# Supplementary Note: Serial Mutation of a Minibinder Against an IclR Helix-Turn-Helix Domain

The target was the IclR helix-turn-helix domain-containing protein from Actinomadura.

Target sequence: MASEKQSMVRSLQRGLQLMNAVGEQGPVHAKQLARHTGVPLATVYHLLRTLLHDRYVVRLGDGSYVLGPALHAAHGGSTRYAVAAMDAKRCEI

Starting binder, 91 residues and the first incumbent: SFEEVEREMERLYNELKERVEELKRKFPGFSKPLDKMLKLFSNFINAIRRSHKKGASMEQIEEDLEHLKGAFNFYMKVLEEFEKRQERKLQ

Co-folded model of the target and the binder:
Amino acid sequence: MASEKQSMVRSLQRGLQLMNAVGEQGPVHAKQLARHTGVPLATVYHLLRTLLHDRYVVRLGDGSYVLGPALHAAHGGSTRYAVAAMDAKRCEI
Amino acid sequence: SFEEVEREMERLYNELKERVEELKRKFPGFSKPLDKMLKLFSNFINAIRRSHKKGASMEQIEEDLEHLKGAFNFYMKVLEEFEKRQERKLQ
Repeated sequence: MASEKQSMVRSLQRGLQLMNAVGEQGPVHAKQLARHTGVPLATVYHLLRTLLHDRYVVRLGDGSYVLGPALHAAHGGSTRYAVAAMDAKRCEI
Repeated sequence: SFEEVEREMERLYNELKERVEELKRKFPGFSKPLDKMLKLFSNFINAIRRSHKKGASMEQIEEDLEHLKGAFNFYMKVLEEFEKRQERKLQ
């Protein structure tokens, strides 16, 4: 009841939104992420701290963000998901 | 040196491009997502060039290059699995 209204669901959703935006538009800067996702910039920086810590994103020397090695792992789960996403997007891109 | 980094980036790009173009010929309906992948890789390369222009250390540049290599390996594996998936659909 309270947890459905909780920012925990929203913070997870926003974190996934950021990862999707980084994958779609990367390399991107934090201000671009805020603009594209509608997430307030301060919140973007907080979520990026977590994503950086667990290496889902990395920050390049020019200050932009790309997807990190946690998603580049050779484990089949991440490649199968990327292949399925590519297959689903065949007419959109 | 940055010249060495540039040559490595170009080598990786040409390798990915050859694979992307091959798959575009085999599966023309997927040209858009295949072109997007190559574009994202090109954008990553350009971000590394910007790092150098902004005065990033060679240590930072080499770190950025290692991440580019990781992305390259991931993309090549995705393309391999994508090809296998499409070939199974034809059988």

Nothing here was measured in a laboratory: the structures came from a prediction model, and its score for the interface was used to call each effect.

## F30->L and E81->Q

The candidate carrying F30->L and E81->Q was a poorer predicted binder than the starting design, which remained the incumbent. In the binder's loop, F30 had lain against target D87 and R90; L30 made only marginal contact with target M86. On helix 3, residue 81 stayed at the edge of the interface with either side chain. The smaller, non-aromatic leucine probably covered less of the target, though the two mutations were not separated.

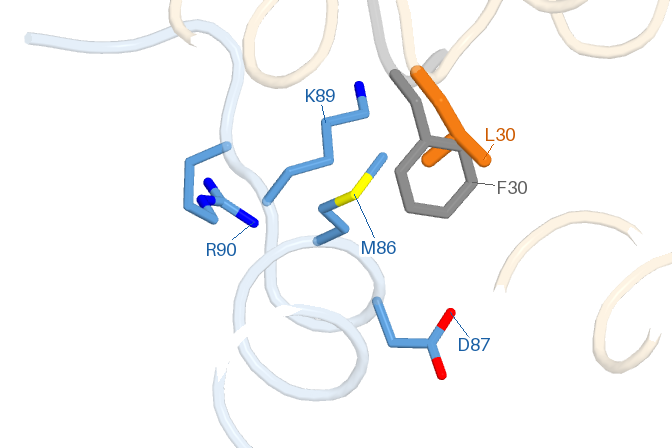
Binder mutation F30->L near target M86, D87, K89 and R90, with the old side chain in gray, the new one in orange and target residues in blue. Only one of the repeated predictions is pictured each time, with dashes for its possible hydrogen bonds; the text goes by what most predictions agree on, which may be fewer bonds.

## L40->K, I61->V and Y75->R

With L40->K, I61->V and Y75->R together, the candidate was more likely to bind, by the model, and became the incumbent. On helix 2, L40 had only grazed the target's G23 to G26 stretch. K40 hydrogen-bonded to the backbone of target G23, E24 and I93 and lay against E24 and I93. On helix 3, Y75 had no steady contact, whereas R75 reached target I93; residue 61 touched nothing steadily before or after. Lysine's positive charge plausibly suited the ground beside acidic E24, but the gain belongs to the set.

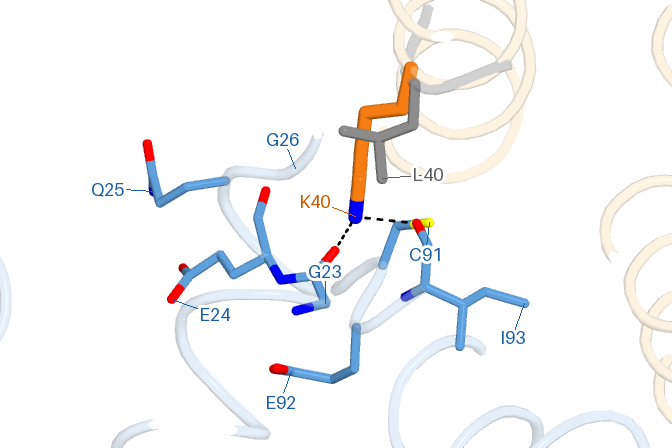
Binder mutation L40->K near target G23, E24, Q25, G26, C91, E92 and I93.

## F30->Y, P33->L and D64->M

The trio F30->Y, P33->L and D64->M made an inferior candidate by the score, and the incumbent stayed. Y30 kept its contact with target K89 but lost M86 and D87. At the start of helix 2, L33 held the M86, K89 and R90 contacts of P33 and added C91. On helix 3, M64 still met target L60 but gave up the hydrogen bond from D64 to the backbone of G61. Methionine is a poor substitute for aspartate's polar group, which may have contributed.

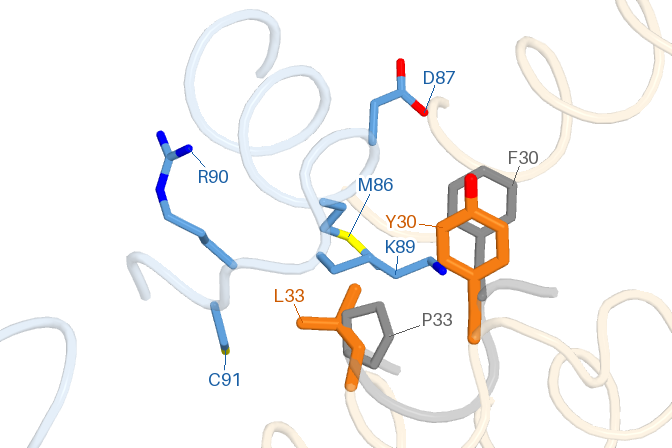
Binder mutations P33->L and F30->Y near target M86, D87, K89, R90 and C91.

## F44->L and R75->H

F44->L with R75->H was predicted to be damaging, so neither was carried forward. On helix 2, F44 had rested on target L60 and V66; L44 kept L60, picked up P27 and lost V66. On helix 3, H75 had no steady contact in place of R75's hold on target I93. Both new side chains are smaller, which may explain the reduced reach.

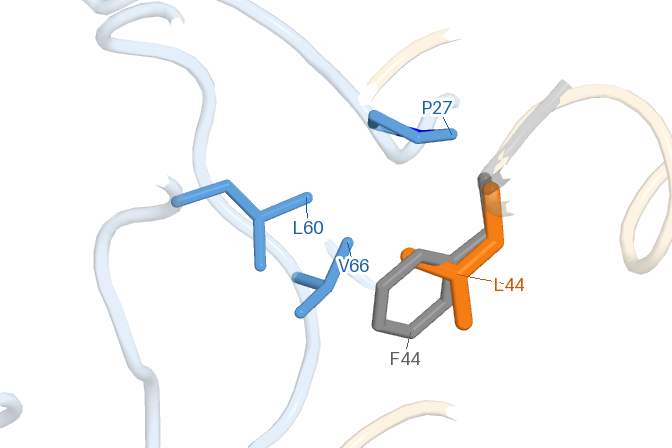
Binder mutation F44->L near target P27, L60 and V66.

## N43->T and S51->K

The pairing of N43->T and S51->K was far less likely to bind, by the model, and the incumbent stood. Both sites are on helix 2: N43 had merely brushed target P27, while S51 had sat against G61 and D62. The model could not place this candidate reliably, so it offers no new contacts to compare. Lysine's charge should be compatible with acidic D62; its greater size is a possible problem, but the cause remains open.

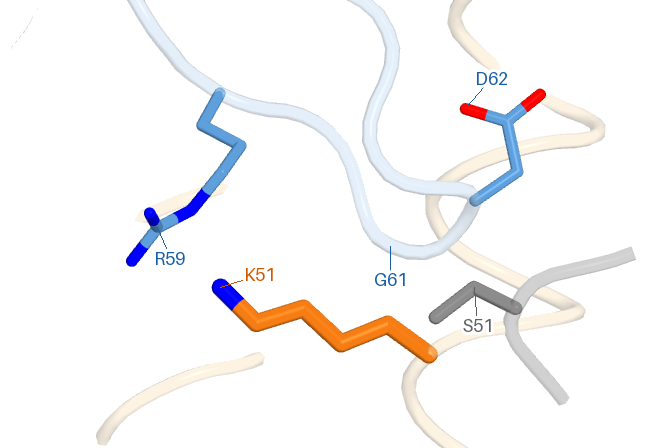
Binder mutation S51->K near target R59, G61 and D62.

## R50->K, R75->Y and V78->A

Combining R50->K, R75->Y and V78->A gave a poorer predicted binder, and the incumbent was retained. On helix 2, K50 still touched target D62 but no longer formed the salt bridge made by R50. On helix 3, Y75 lost target I93, and A78 kept T79 while losing A82 and I93. Alanine's smaller side chain offers less nonpolar surface, a likely part of the loss.

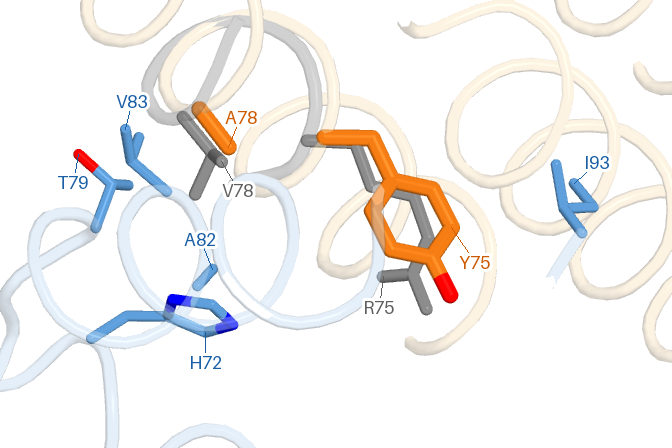
Binder mutations V78->A and R75->Y near target H72, T79, A82, V83 and I93.

## P33->M and K77->M

P33->M and K77->M together were inferior by the score, leaving the incumbent in place. M33 kept target M86 and K89 but lost R90. On helix 3, M77 held the same T79 contact as K77. Elsewhere, binder L34 lost M86, and binder K36 and M37 lost C91. These scattered losses fit the result, but do not show which mutation caused it.

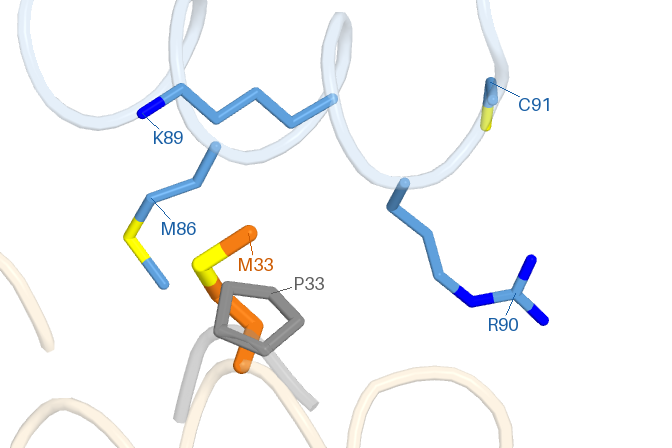
Binder mutation P33->M near target M86, K89, R90 and C91.

## L34->D, F44->S and A47->V

The helix 2 trio L34->D, F44->S and A47->V was predicted to be severely damaging, and the incumbent was kept. Previously L34 had covered target M86, F44 had covered L60 and V66, and A47 had met P27. The candidate had no reliable predicted placement. Charged aspartate and polar serine would be expected to suit these nonpolar neighbors badly; the effect of valine at 47 cannot be separated.

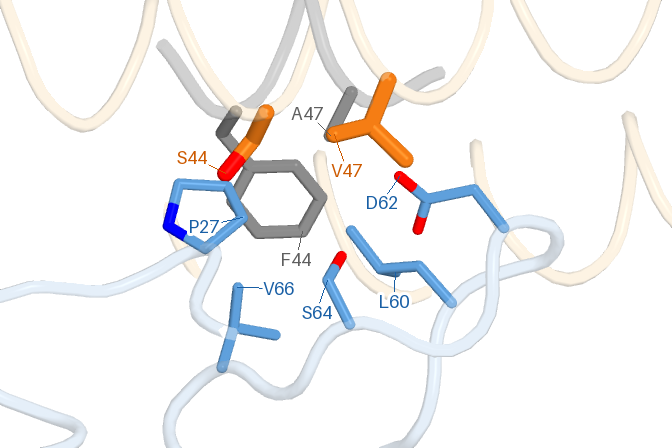
Binder mutations A47->V and F44->S near target P27, L60, D62, S64 and V66.

## F44->W and K77->R

F44->W with K77->R was predicted to be tolerated, scoring about level with the incumbent, which was not replaced. W44 retained target L60 and V66 and added P27. R77 kept T79 and gained a hydrogen bond to the backbone of target G77. Tryptophan, like phenylalanine, is large and aromatic, which may be why the site accepted it; the contacts do not explain why the additions brought no benefit.

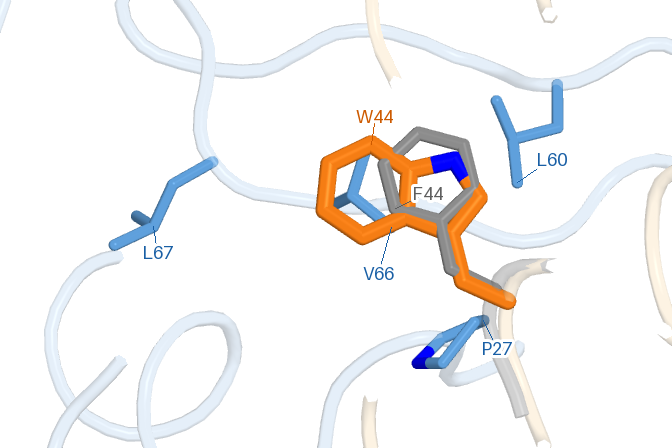
Binder mutation F44->W near target P27, L60, V66 and L67.

## G29->Y, K40->W and R50->Y

The candidate with G29->Y, K40->W and R50->Y was a far poorer predicted binder, and the incumbent remained. In the loop, the backbone hydrogen bond of residue 29 moved from target K89 to C91. W40 met only target G26, abandoning E24 and I93, and Y50 touched D62 without the salt bridge. Two positively charged side chains near acidic target residues had been replaced by uncharged ones, a plausible contribution to the drop.

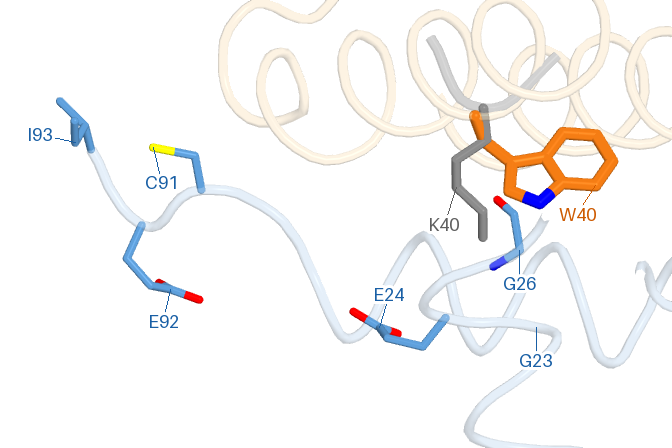
Binder mutation K40->W near target G23, E24, G26, C91, E92 and I93.

## K40->G and K77->H

K40->G plus K77->H was less likely to bind, by the model, and was not adopted. G40 only skimmed target G26 and P27, without K40's hydrogen bonds or its contacts with E24 and I93. H77 had a weaker touch on T79 than K77. Glycine has no side chain to replace lysine's charge and reach, the simplest reading of the loss at 40.

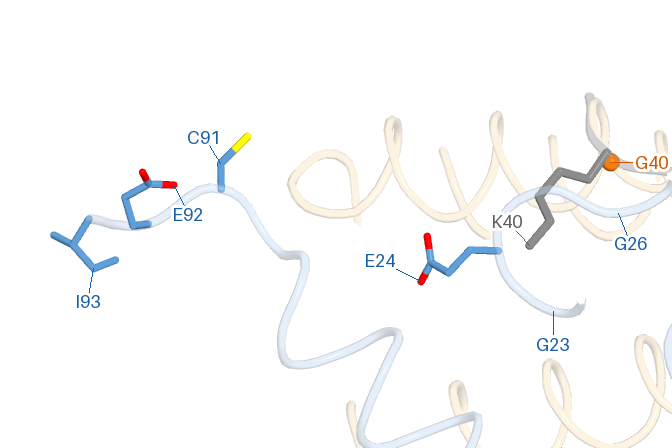
Binder mutation K40->G near target G23, E24, G26, C91, E92 and I93.

## K77->R and R85->V

K77->R and R85->V, both on helix 3, were jointly predicted to be advantageous, and this candidate became the incumbent. R77 exchanged K77's contact with target T79 for a hydrogen bond to the backbone of H72. V85 gave up R85's salt bridge with target D87 and settled against V83. A nonpolar side chain probably suited V83, while binder Q86 and K89 still engaged D87. The pair's shares of the gain are unresolved.

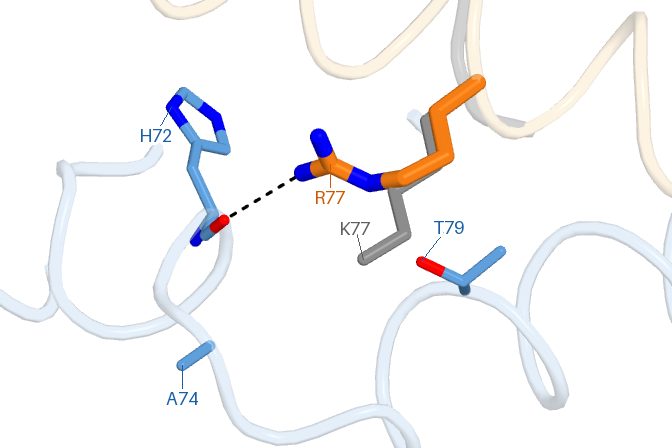
Binder mutation K77->R near target H72, A74 and T79.

## F30->D and K89->Y

F30->D with K89->Y was far inferior by the score, and the incumbent held. D30 barely met target K89 and lost the D87 contact of F30. At the end of helix 3, Y89 kept a hydrogen bond to target D87 but not the salt bridge of binder K89. The mutations added a negative charge and removed a positive one near acidic D87, an unfavorable change in principle.

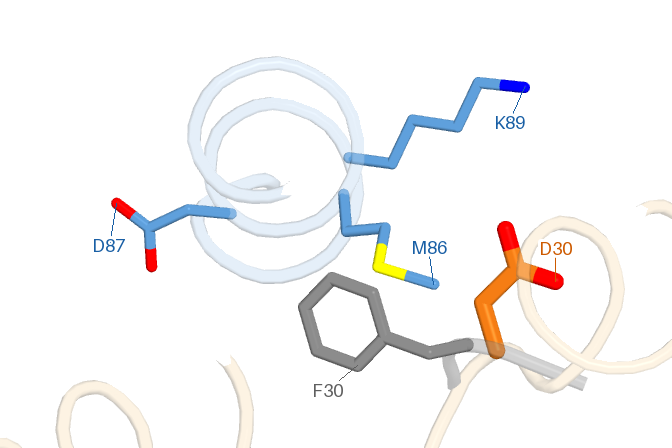
Binder mutation F30->D near target M86, D87 and K89.

## N43->I, H67->I and Q86->K

N43->I, H67->I and Q86->K together made the candidate a far poorer predicted binder, so the incumbent stayed. Locally, contacts were kept or increased: I43 met target P27, I67 added P69 to V58, and K86 formed a salt bridge with D87. Elsewhere, binder R75 and V78 lost target I93, and G29 lost its backbone hydrogen bond to K89. The contacts do not adequately explain so large a decline.

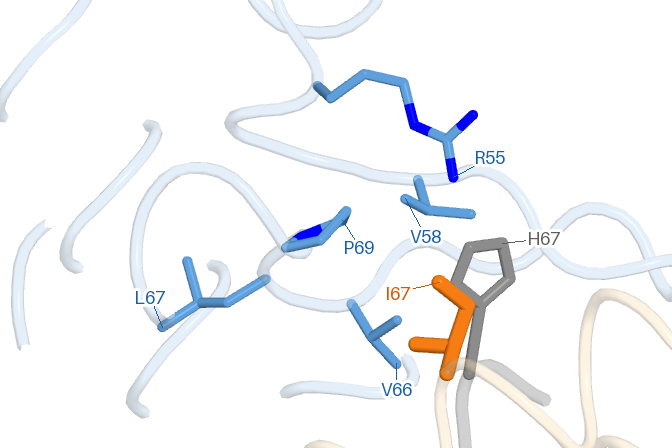
Binder mutation H67->I near target R55, V58, V66, L67 and P69.

## P33->V and S51->T

With P33->V and S51->T, the candidate was a better predicted binder and became the incumbent. V33 kept P33's contacts with target M86, K89 and R90 and added C91. T51 still lay against G61 and gained hydrogen bonds to the backbone of G61 and D62. Threonine retains serine's hydroxyl, consistent with the polar role at 51, but the improvement cannot be divided between the two.

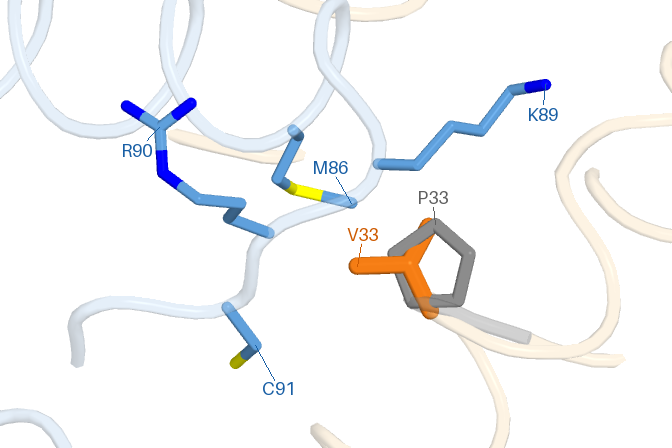
Binder mutation P33->V near target M86, K89, R90 and C91.

## F74->Y and Q86->H

F74->Y and Q86->H, both on helix 3, yielded a candidate less likely to bind, by the model; the incumbent was unchanged. Y74 kept target H72 but lost S78, T79 and I93. H86 preserved the hydrogen bond to D87. Tyrosine's added polar hydroxyl may have fitted less well where phenylalanine had met I93, though the pair was not tested separately.

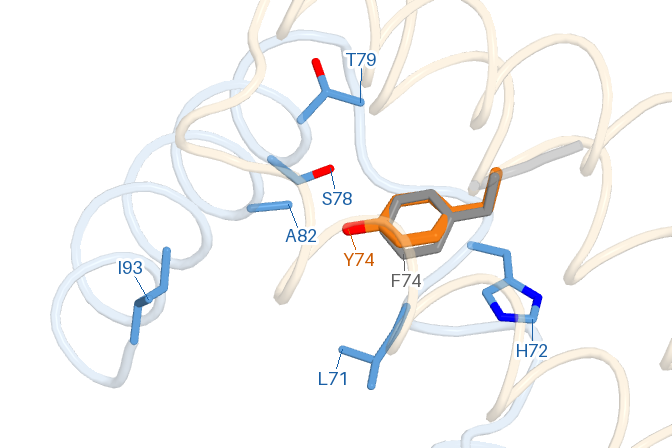
Binder mutation F74->Y near target L71, H72, S78, T79, A82 and I93.

## K36->E, R50->S and D64->V

The set K36->E, R50->S and D64->V was predicted to be strongly damaging, and the incumbent was kept. K36 had touched target C91, R50 had formed a salt bridge with D62, and D64 had joined L60 and the backbone of G61. No dependable placement emerged for the candidate. Serine lacks the charge to pair with D62, and valine cannot replace aspartate's hydrogen bond, so lost polar partners are a reasonable suspicion.

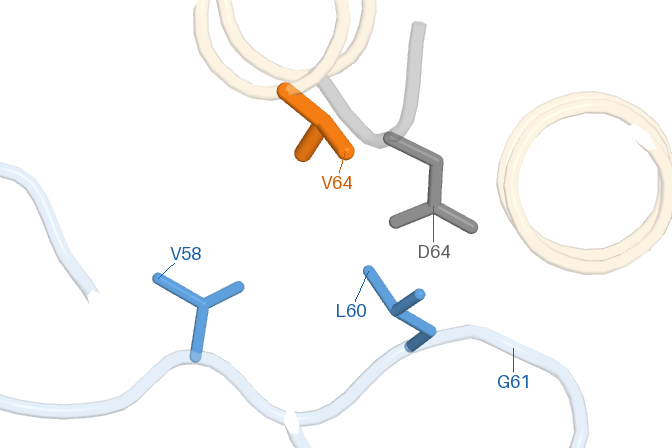
Binder mutation D64->V near target V58, L60 and G61.

## F30->Y and V33->Y

F30->Y with V33->Y was a poorer predicted binder than the incumbent, which stayed in place. Y30 kept target D87 and K89 and added hydrogen bonds to D87. Y33 gained a hydrogen bond to the backbone of K89 and contact with E92, but lost M86 and C91. Replacing compact, nonpolar valine with a larger, more polar side chain may have cost more than the new hydrogen bonds returned.

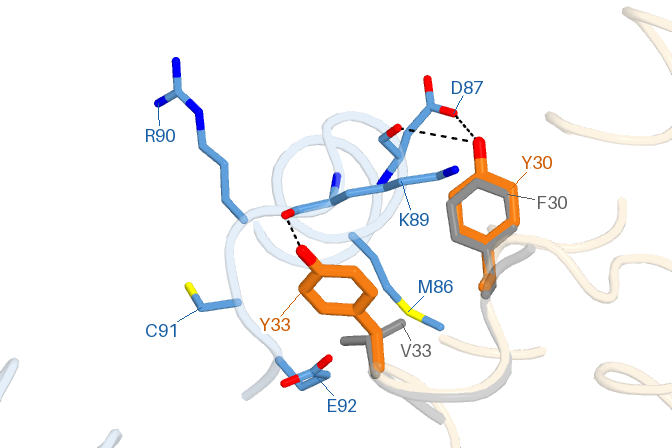
Binder mutations V33->Y and F30->Y near target M86, D87, K89, R90, C91 and E92.

## The final design

The last incumbent was the best design overall, and by the model was far more likely to bind than the start. It carried L40->K, I61->V, Y75->R, K77->R, R85->V, P33->V and S51->T.

Final binder sequence: SFEEVEREMERLYNELKERVEELKRKFPGFSKVLDKMLKKFSNFINAIRRTHKKGASMEQVEEDLEHLKGAFNFRMRVLEEFEKVQERKLQ

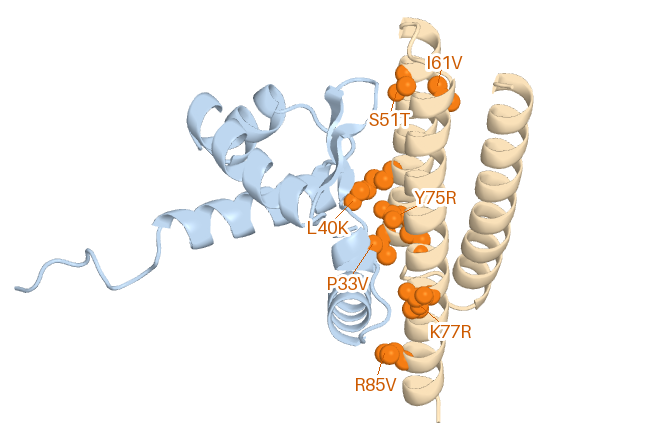
The whole final complex, with the target in pale blue, the binder in pale orange and the side chains that differ from the start as orange spheres.

## What this target wants from a binder

The predictions favored nonpolar binder side chains over the target's nonpolar patches. F44 served L60 and V66; tryptophan was tolerated there, while leucine and serine appeared only in weaker candidates. F74 and V78 covered the T79 and I93 region, and V33 and L34 covered M86. F30 stayed through every replacement tried, although leucine, tyrosine and aspartate always came with other mutations.

They also favored positive charge at particular places: K40 near target E24 and I93, R50 opposite D62, and binder K89 opposite D87. R75 was favored for reaching I93, not for pairing with an acid. Charge was not needed everywhere, since V85 arrived in an improved pair despite losing a salt bridge.

Around target G61 and D62, the predictions favored a small hydroxyl side chain at 51 and aspartate at 64. Lysine at 51, and methionine or valine at 64, occurred only in losing combinations.

The changes to avoid, on this evidence, are acidic or small polar side chains over nonpolar patches, loss of the positive charges at 40 and 50, and trading nonpolar cover for extra hydrogen bonds at 33. Nearly every trial joined several mutations, so these are preferences of the model to test one at a time, not proven rules.